Biochemist: We have a nanobody facing profilin from Fasciola.

Target: MDPTRSYCPWDSRCKSLLELHPGLGALCVCDHSNIILGSAFTNPEFEGISHQNEYAARPLLLLVGSATAGKTNVTFLGDRFLVVETANQCFEAKSGKKSLFLRQTNALYLIGLSTENNGIKQHKSARREMNSIQEYFESADF

Starting nanobody: QVQLVESGGGLVQVGGSLRLSCVVSGSISSTNILGWYRQAPGKRREMVADILTDGSPFYAGSVKGRFTISRDNAKKTSYLQMNNVKPEDTGVYYCRLGTRSSYWGQGTQVTVSS

Here is the predicted structure of the unmutated complex.
């Protein structure tokens, strides 16, 4: 058994990025073969994002396939999201108070989830958080 | 106010070693990600390595196996140990804090001579 499987450097990086980008409640990173490299959540309602590491990227394959096929809605983690943006490789979809983001870099797919907070939002929108994370990975040649 | 101060740059022979340090000071709540970037003349600034609070490092492919990043959380300091340096490692090395807002140091010059 590979002892590094219980400690995943990509999971730690996703967690660190979420701490720096509190507008998101979950983050998943996978390669262009849809192998999940890492994931994390800070919002418990998104805990399902962690289970994708164990069952191959079937929900991820469906999400990426739906986004690239121009579908008007997608199902992800048990929710049905209405697609609201697909221009310029910036996929965004909504389900009630939840938002789903997909970004593509040279080597990665980046998947983000957010939910609206009651009251006044403290900082940047989730879209801006995804932009910053995308730029971070691109600066590292991913 | 946050300040990042690099030190340890200089002239080093091909195949040699050099250790850079970056001290973070000021009122900050987190040193979550500490990074090192470099810029060669005429090129864009590129990531060299970074390191999370838990000590998890990440390296650019061009330096993997030759450079080692580490950190001392109590001293708010990151270190870049550069071994087996090559001419393409020449450039200004910048320390960076985080990803969201740019806290950058002023840079320290590393010159690799043959």
């Amino acid at each position: 058994m590979d002892p590094t499987r219980s400690y995943c450097p990509w999971d730690s990086r996703c967690k660190s990025l979420l701490e720096l980008h509190p507008g998101l409640g979950a983050l998943c990173v996978c390669d262009h073969s849809n192998i999940i490299l890492g994931s994390a959540f800070t919002n418990p309602e998104f805990e399902g994002i962690s289970h994708q590491n164990e069952y191959a990227a079937r929900p991820l394959l469906l999400l990426v396939g739906s986004a690239t096929a121009g579908k008007t809605n997608v199902t992800f983690l048990g929710d049905r999201f209405l697609v609201v943006e697909t221009a310029n490789q910036c996929f965004e979809a909504k389900s009630g108070k939840k938002s789903l983001f997909l970004r593509q870099t040279n080597a990665l797919y980046l998947i983000g989830l957010s939910t609206e907070n009651n009251g006044i939002k403290q900082h940047k929108s989730a879209r801006r958080e995804m932009n910053s994370i995308q730029e971070y990975f691109e600066s590292a040649d991913f | 106010q946050v300040q990042l101060v690099e030190s340890g740059g200089g002239l080093v022979q091909v195949g040699g070693s050099l250790r850079l340090s970056c001290v973070v000071s000021g009122s900050i709540s987190s040193t979550n990600i500490l990074g090192w970037y470099r810029q060669a003349p005429g090129k864009r600034r590129e990531m060299v390595a970074d390191i999370l609070t838990d000590g998890s490092p990440f390296y650019a492919g061009s330096v993997k196996g030759r450079f080692t990043i580490s950190r001392d959380n109590a001293k708010k300091t990151s270190y870049l140990q550069m071994n087996n340096v090559k001419p393409e490692d020449t450039g200004v090395y910048y320390c960076r804090l985080g990803t969201r807002s740019s806290y950058w140091g002023q840079g320290t010059q590393v010159t690799v001579s043959s």

How does it sit?

Structural biologist: Every structure and effect here is a prediction, with no binding measurements behind it. Numbering is sequential along each chain, not by an antibody scheme.

In CDR2, D50 forms a salt bridge with target R13 and a hydrogen bond to Y136. L52 and F58 also lie against that helical arginine, while D54 and S56 hydrogen-bond to target S12 and Y7. CDR1's I33 touches target L20, CDR3's T99 and R100 gather around target H21, and framework M47 rests on target A140.

Biochemist: What does the mutation D50→Q do?

Structural biologist: It is predicted to destabilize the complex severely, leaving no reliable pose. Glutamine can hydrogen-bond but cannot form a salt bridge with target R13, which suggests the negative charge matters.

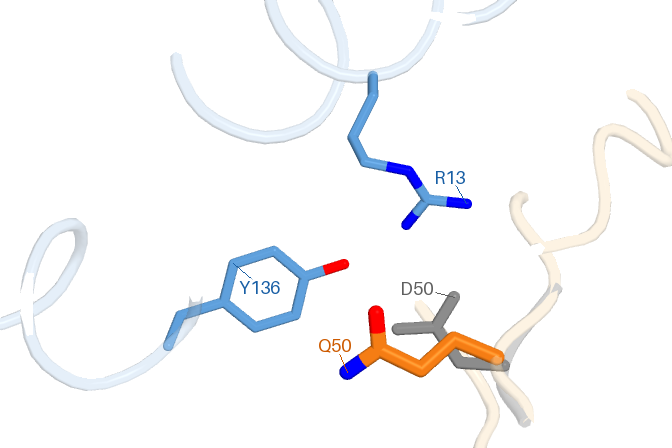
D50→Q overlaid on the earlier pose near target R13 and Y136, with the old side chain gray, the new orange and target residues blue. Dashes in these pictures mark polar contacts in a single prediction; a bond that most other predictions lack is treated as absent in the text.

Biochemist: And S56→N, also in CDR2?

Structural biologist: Predicted affinity is much higher, making this the current lead. Serine bonded to target Y7. Asparagine instead lies against P9 in the same loop and hydrogen-bonds to its backbone, while its own backbone bonds to target R13. The longer polar side chain seems to fit this loop better.

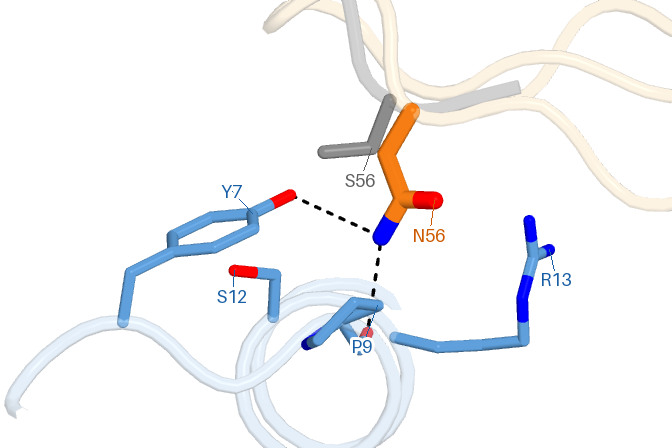
S56→N with target Y7, P9, S12 and R13.

Biochemist: What about F58→P?

Structural biologist: It scores far below the current lead, with no dependable placement. The phenylalanine ring sits among target W10, R13, F137, A140 and F142, a largely hydrophobic patch. Proline probably cannot cover it and may distort the backbone.

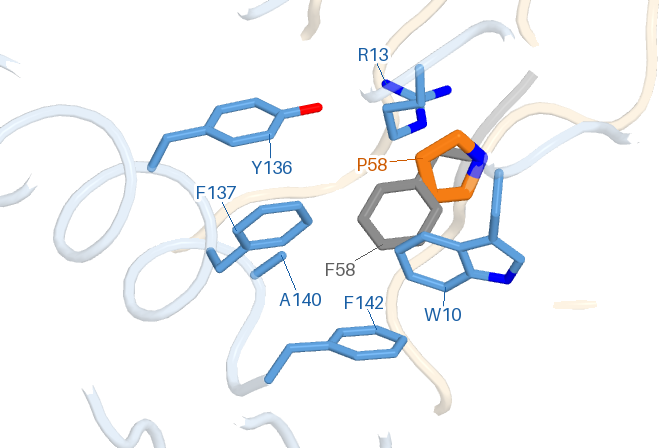
F58→P overlaid on the earlier pose near target W10, R13 and F142.

Biochemist: Suppose we pair N32→R/N56→W?

Structural biologist: That is expected to hurt badly, and the pose becomes uncertain. N32 in CDR1 touched target S16 and L20 and hydrogen-bonded to E19, while N56 held the target's P9 backbone. Either bulky replacement might crowd its site.

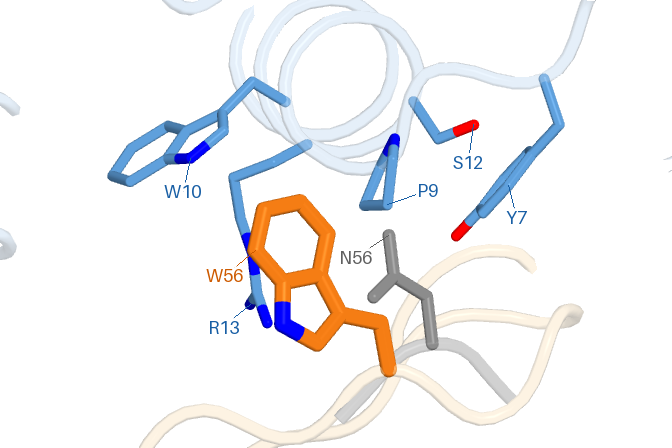
N56→W with target Y7, P9, W10, S12 and R13.

Biochemist: How does I33→A fare in CDR1?

Structural biologist: Predicted affinity is far lower, without a convincing pose. Isoleucine lies against S16 and L20 on the target helix, and alanine's lone methyl is probably too short to preserve that packing.

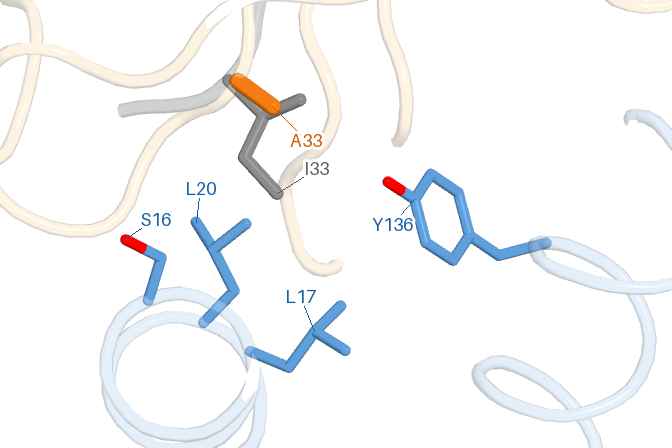
I33→A overlaid on the earlier pose near target S16, L17, L20 and Y136.

Biochemist: And N32→A/D50→I?

Structural biologist: The pair is predicted to destabilize the complex strongly, and no clear binding mode emerges. Neither new side chain can make the old polar links, from N32 to target E19 or from D50 to target R13 and Y136. Losing D50's charge could be enough, judging by the glutamine trial.

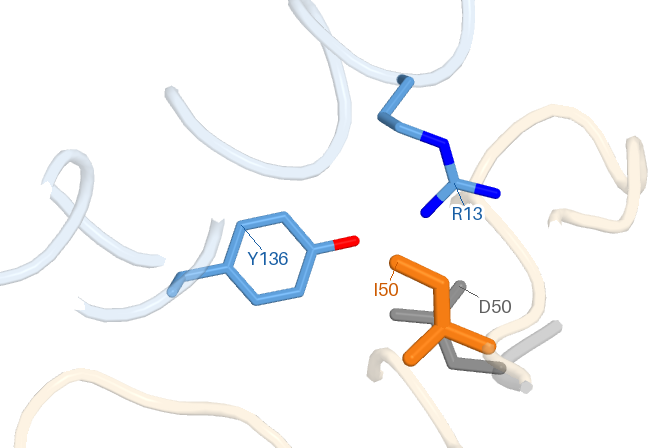
D50→I overlaid on the earlier pose near target R13 and Y136.

Biochemist: What happens with F58→S?

Structural biologist: It is expected to reduce affinity sharply, with no trustworthy pose. Small, polar serine would presumably leave the patch around target W10 and F142 uncovered.

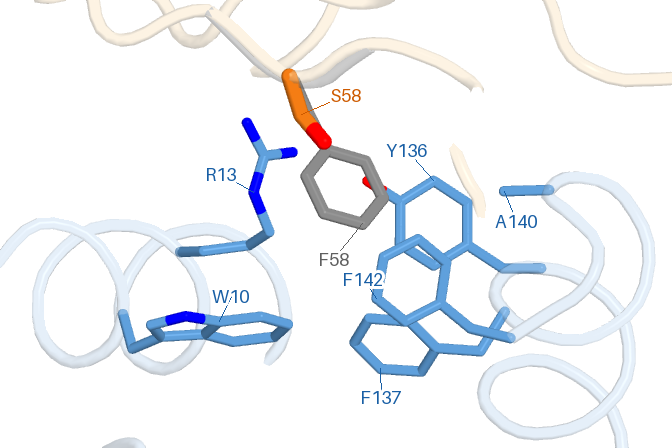
F58→S overlaid on the earlier pose near target W10, F137 and F142.

Biochemist: How about N32→E/D54→N?

Structural biologist: This scores far below the current lead and cannot be placed reliably. Glutamate would put a negative charge where N32 bonded to target E19, so repulsion is plausible. D54 only grazed target Y7 and S12, but this trial cannot separate the mutations.

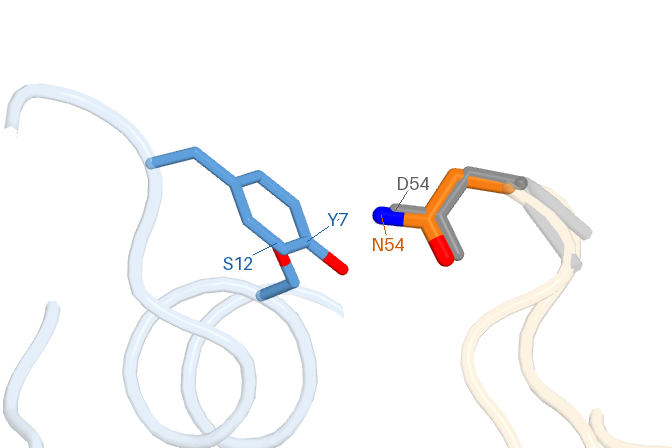
D54→N overlaid on the earlier pose near target Y7 and S12.

Biochemist: And D50→Y/F58→E together?

Structural biologist: Predicted affinity is much lower, and the pose is unresolved. Tyrosine removes the charge paired with target R13, while glutamate brings charge to the hydrophobic patch that F58 covered. Either could be responsible.

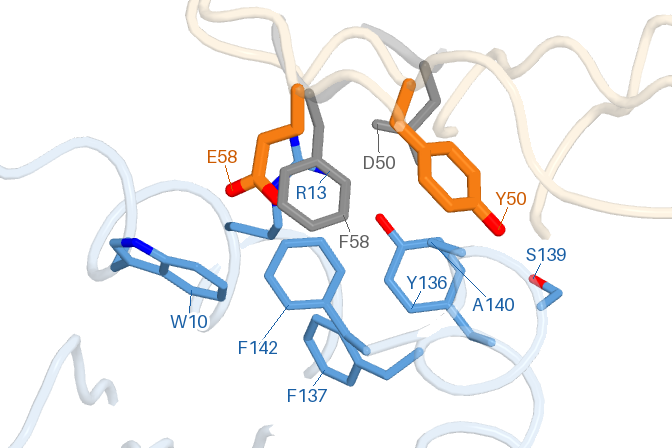
D50→Y/F58→E overlaid on the earlier pose near target W10, R13, Y136 and F142.

Biochemist: What of D50→R/R100→Y?

Structural biologist: They are expected to hurt greatly, leaving no credible pose. Arginine at 50 would face the like charge of target R13, and tyrosine cannot keep R100's salt bridge with target E129. Their separate costs are unknown.

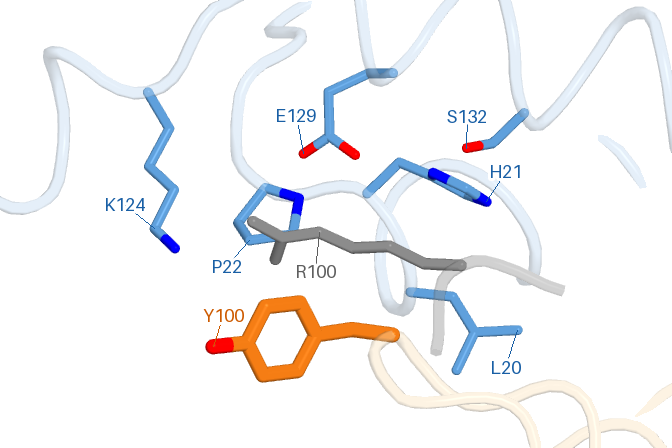
R100→Y overlaid on the earlier pose near target H21, K124 and E129.

Biochemist: Then F58→L?

Structural biologist: It is predicted to stabilize the complex and becomes the current lead, on top of N56. Leucine keeps target W10, R13 and F142 but gives up F137 and A140. A compact hydrophobic side chain may fit more comfortably, though the reduced contacts do not themselves explain the gain.

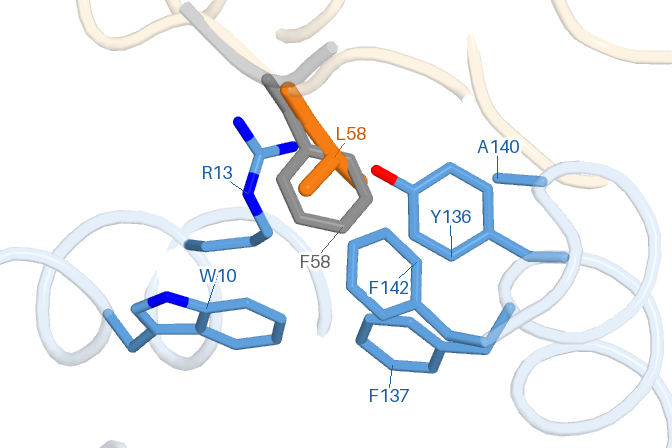
F58→L with target W10, R13, F137, A140 and F142.

Biochemist: What does R100→D/S101→D do in CDR3?

Structural biologist: Predicted affinity is about the same, so the current lead stays. R100 paired with target E129 but also sat near the positive K124. D100 merely brushes that lysine, and position 101 has no lasting contact either way. Relieved repulsion may offset the lost salt bridge.

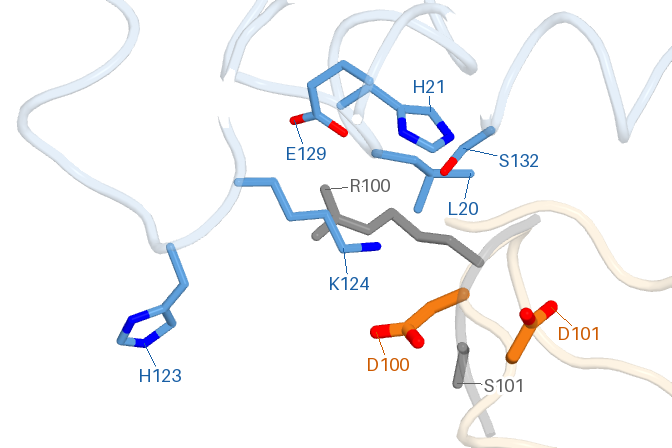
R100→D/S101→D with target H21, K124 and E129.

Biochemist: And N32→F/D50→P?

Structural biologist: The combination is expected to reduce affinity heavily, with the placement left in doubt. These side chains cannot reproduce the links to target E19, R13 and Y136. Because N32 never changes alone, its share is unclear.

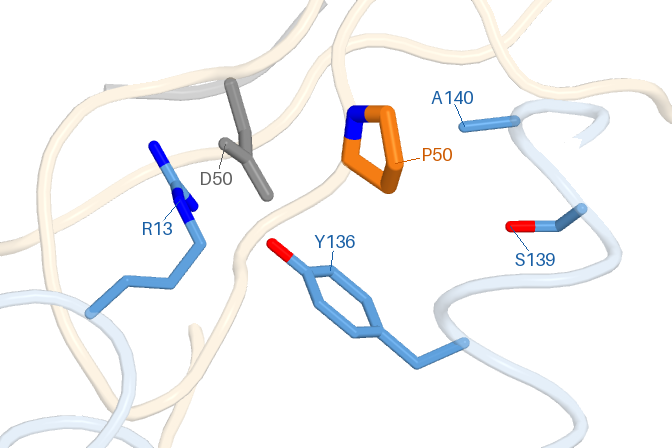
D50→P overlaid on the earlier pose near target R13, Y136, S139 and A140.

Biochemist: How does D50→E/G98→L compare?

Structural biologist: It scores level with the current lead and is not carried forward. Glutamate keeps the salt bridge to target R13 and the hydrogen bond to Y136, supporting the need for an acid. In CDR3, glycine hardly reached target L20, whereas leucine lies against L20 and Y136. The pose shifts, with framework R44 gaining a salt bridge to target D141 and N32 losing its contacts, so gains and losses may cancel.

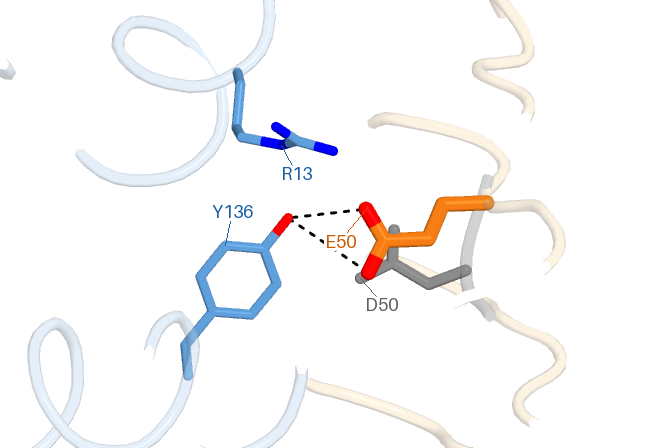
D50→E with target R13 and Y136.

Biochemist: What about L58→K?

Structural biologist: It is predicted to destabilize the complex greatly, and no pose is convincing. Leucine covered target W10, R13 and F142. Lysine would put a positive charge beside that arginine and against a nonpolar surface, probably suiting neither.

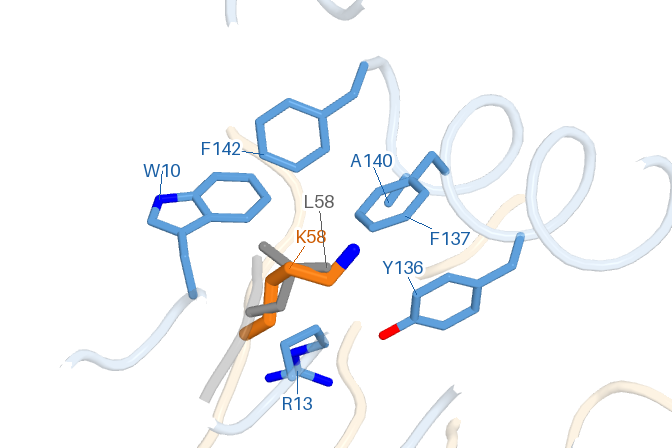
L58→K with target W10, R13 and F142.

Biochemist: And S29→P/G98→L?

Structural biologist: This is expected to enhance affinity and becomes the current lead, retaining N56 and L58. L98 again fills space against target L20 and Y136. Position 29 makes no persistent contact before or after, but proline may reshape CDR1, where T31 takes over from N32 in touching target S16 and bonding to E19. Neither mutation appears alone, so the gain belongs to the pair.

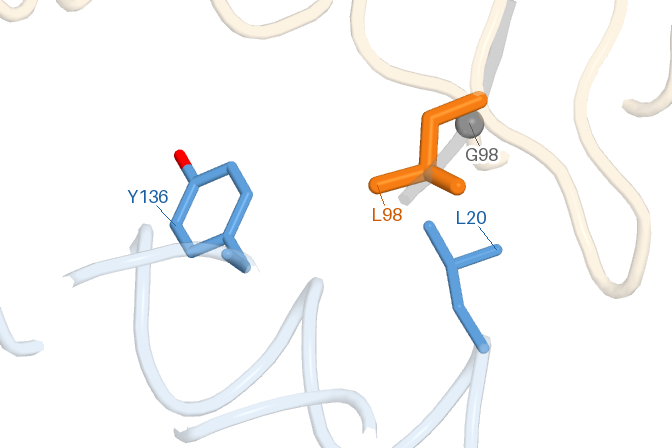
G98→L with target L20 and Y136.

Biochemist: What does T99→M do next door?

Structural biologist: It scores below the current lead and is dropped. Both side chains only skim target L20, but neighboring R100 loses its packing on L20 and its hydrogen bond to the target's E19 backbone. Threonine may help hold CDR3 in shape.

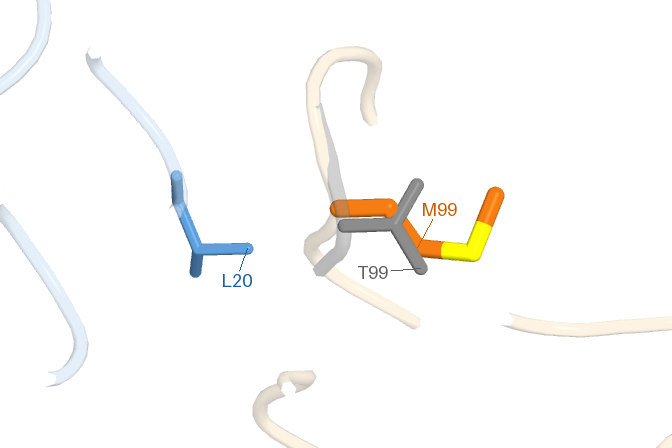
T99→M with target L20.

Biochemist: Which design comes out best overall?

Structural biologist: The one carrying S29→P/S56→N/F58→L/G98→L. Its predicted affinity is far higher than the starting design's, and its interface is modelled with confidence.

Final nanobody: QVQLVESGGGLVQVGGSLRLSCVVSGSIPSTNILGWYRQAPGKRREMVADILTDGNPLYAGSVKGRFTISRDNAKKTSYLQMNNVKPEDTGVYYCRLLTRSSYWGQGTQVTVSS

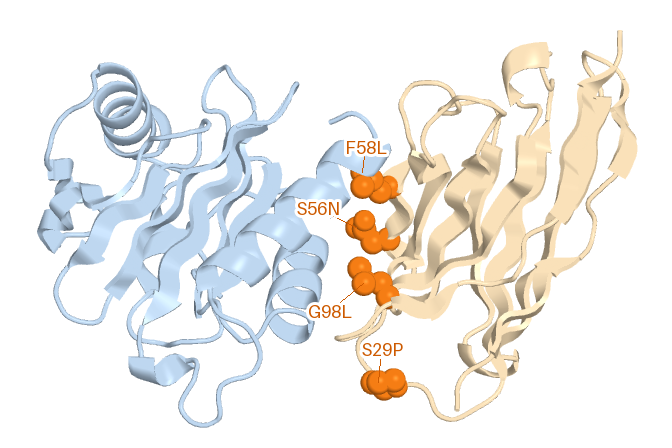
The final complex, with the target pale blue, the binder pale orange and side chains differing from the start as orange spheres.

Biochemist: So what does this target want from a binder?

Structural biologist: The predictions favor an acid at binder position 50, facing target R13 and Y136, and a sizable hydrophobic side chain at 58, preferably leucine, against target W10 and F142. Asparagine suits 56, beside the target's P9 loop. Around target L20 they favor isoleucine at 33, threonine rather than methionine at 99, and leucine at 98 together with proline at 29. The salt bridge from binder R100 appears dispensable. They argue against removing the negative charge at 50, shrinking 33 to alanine, or putting proline, a small polar residue or a charge at 58.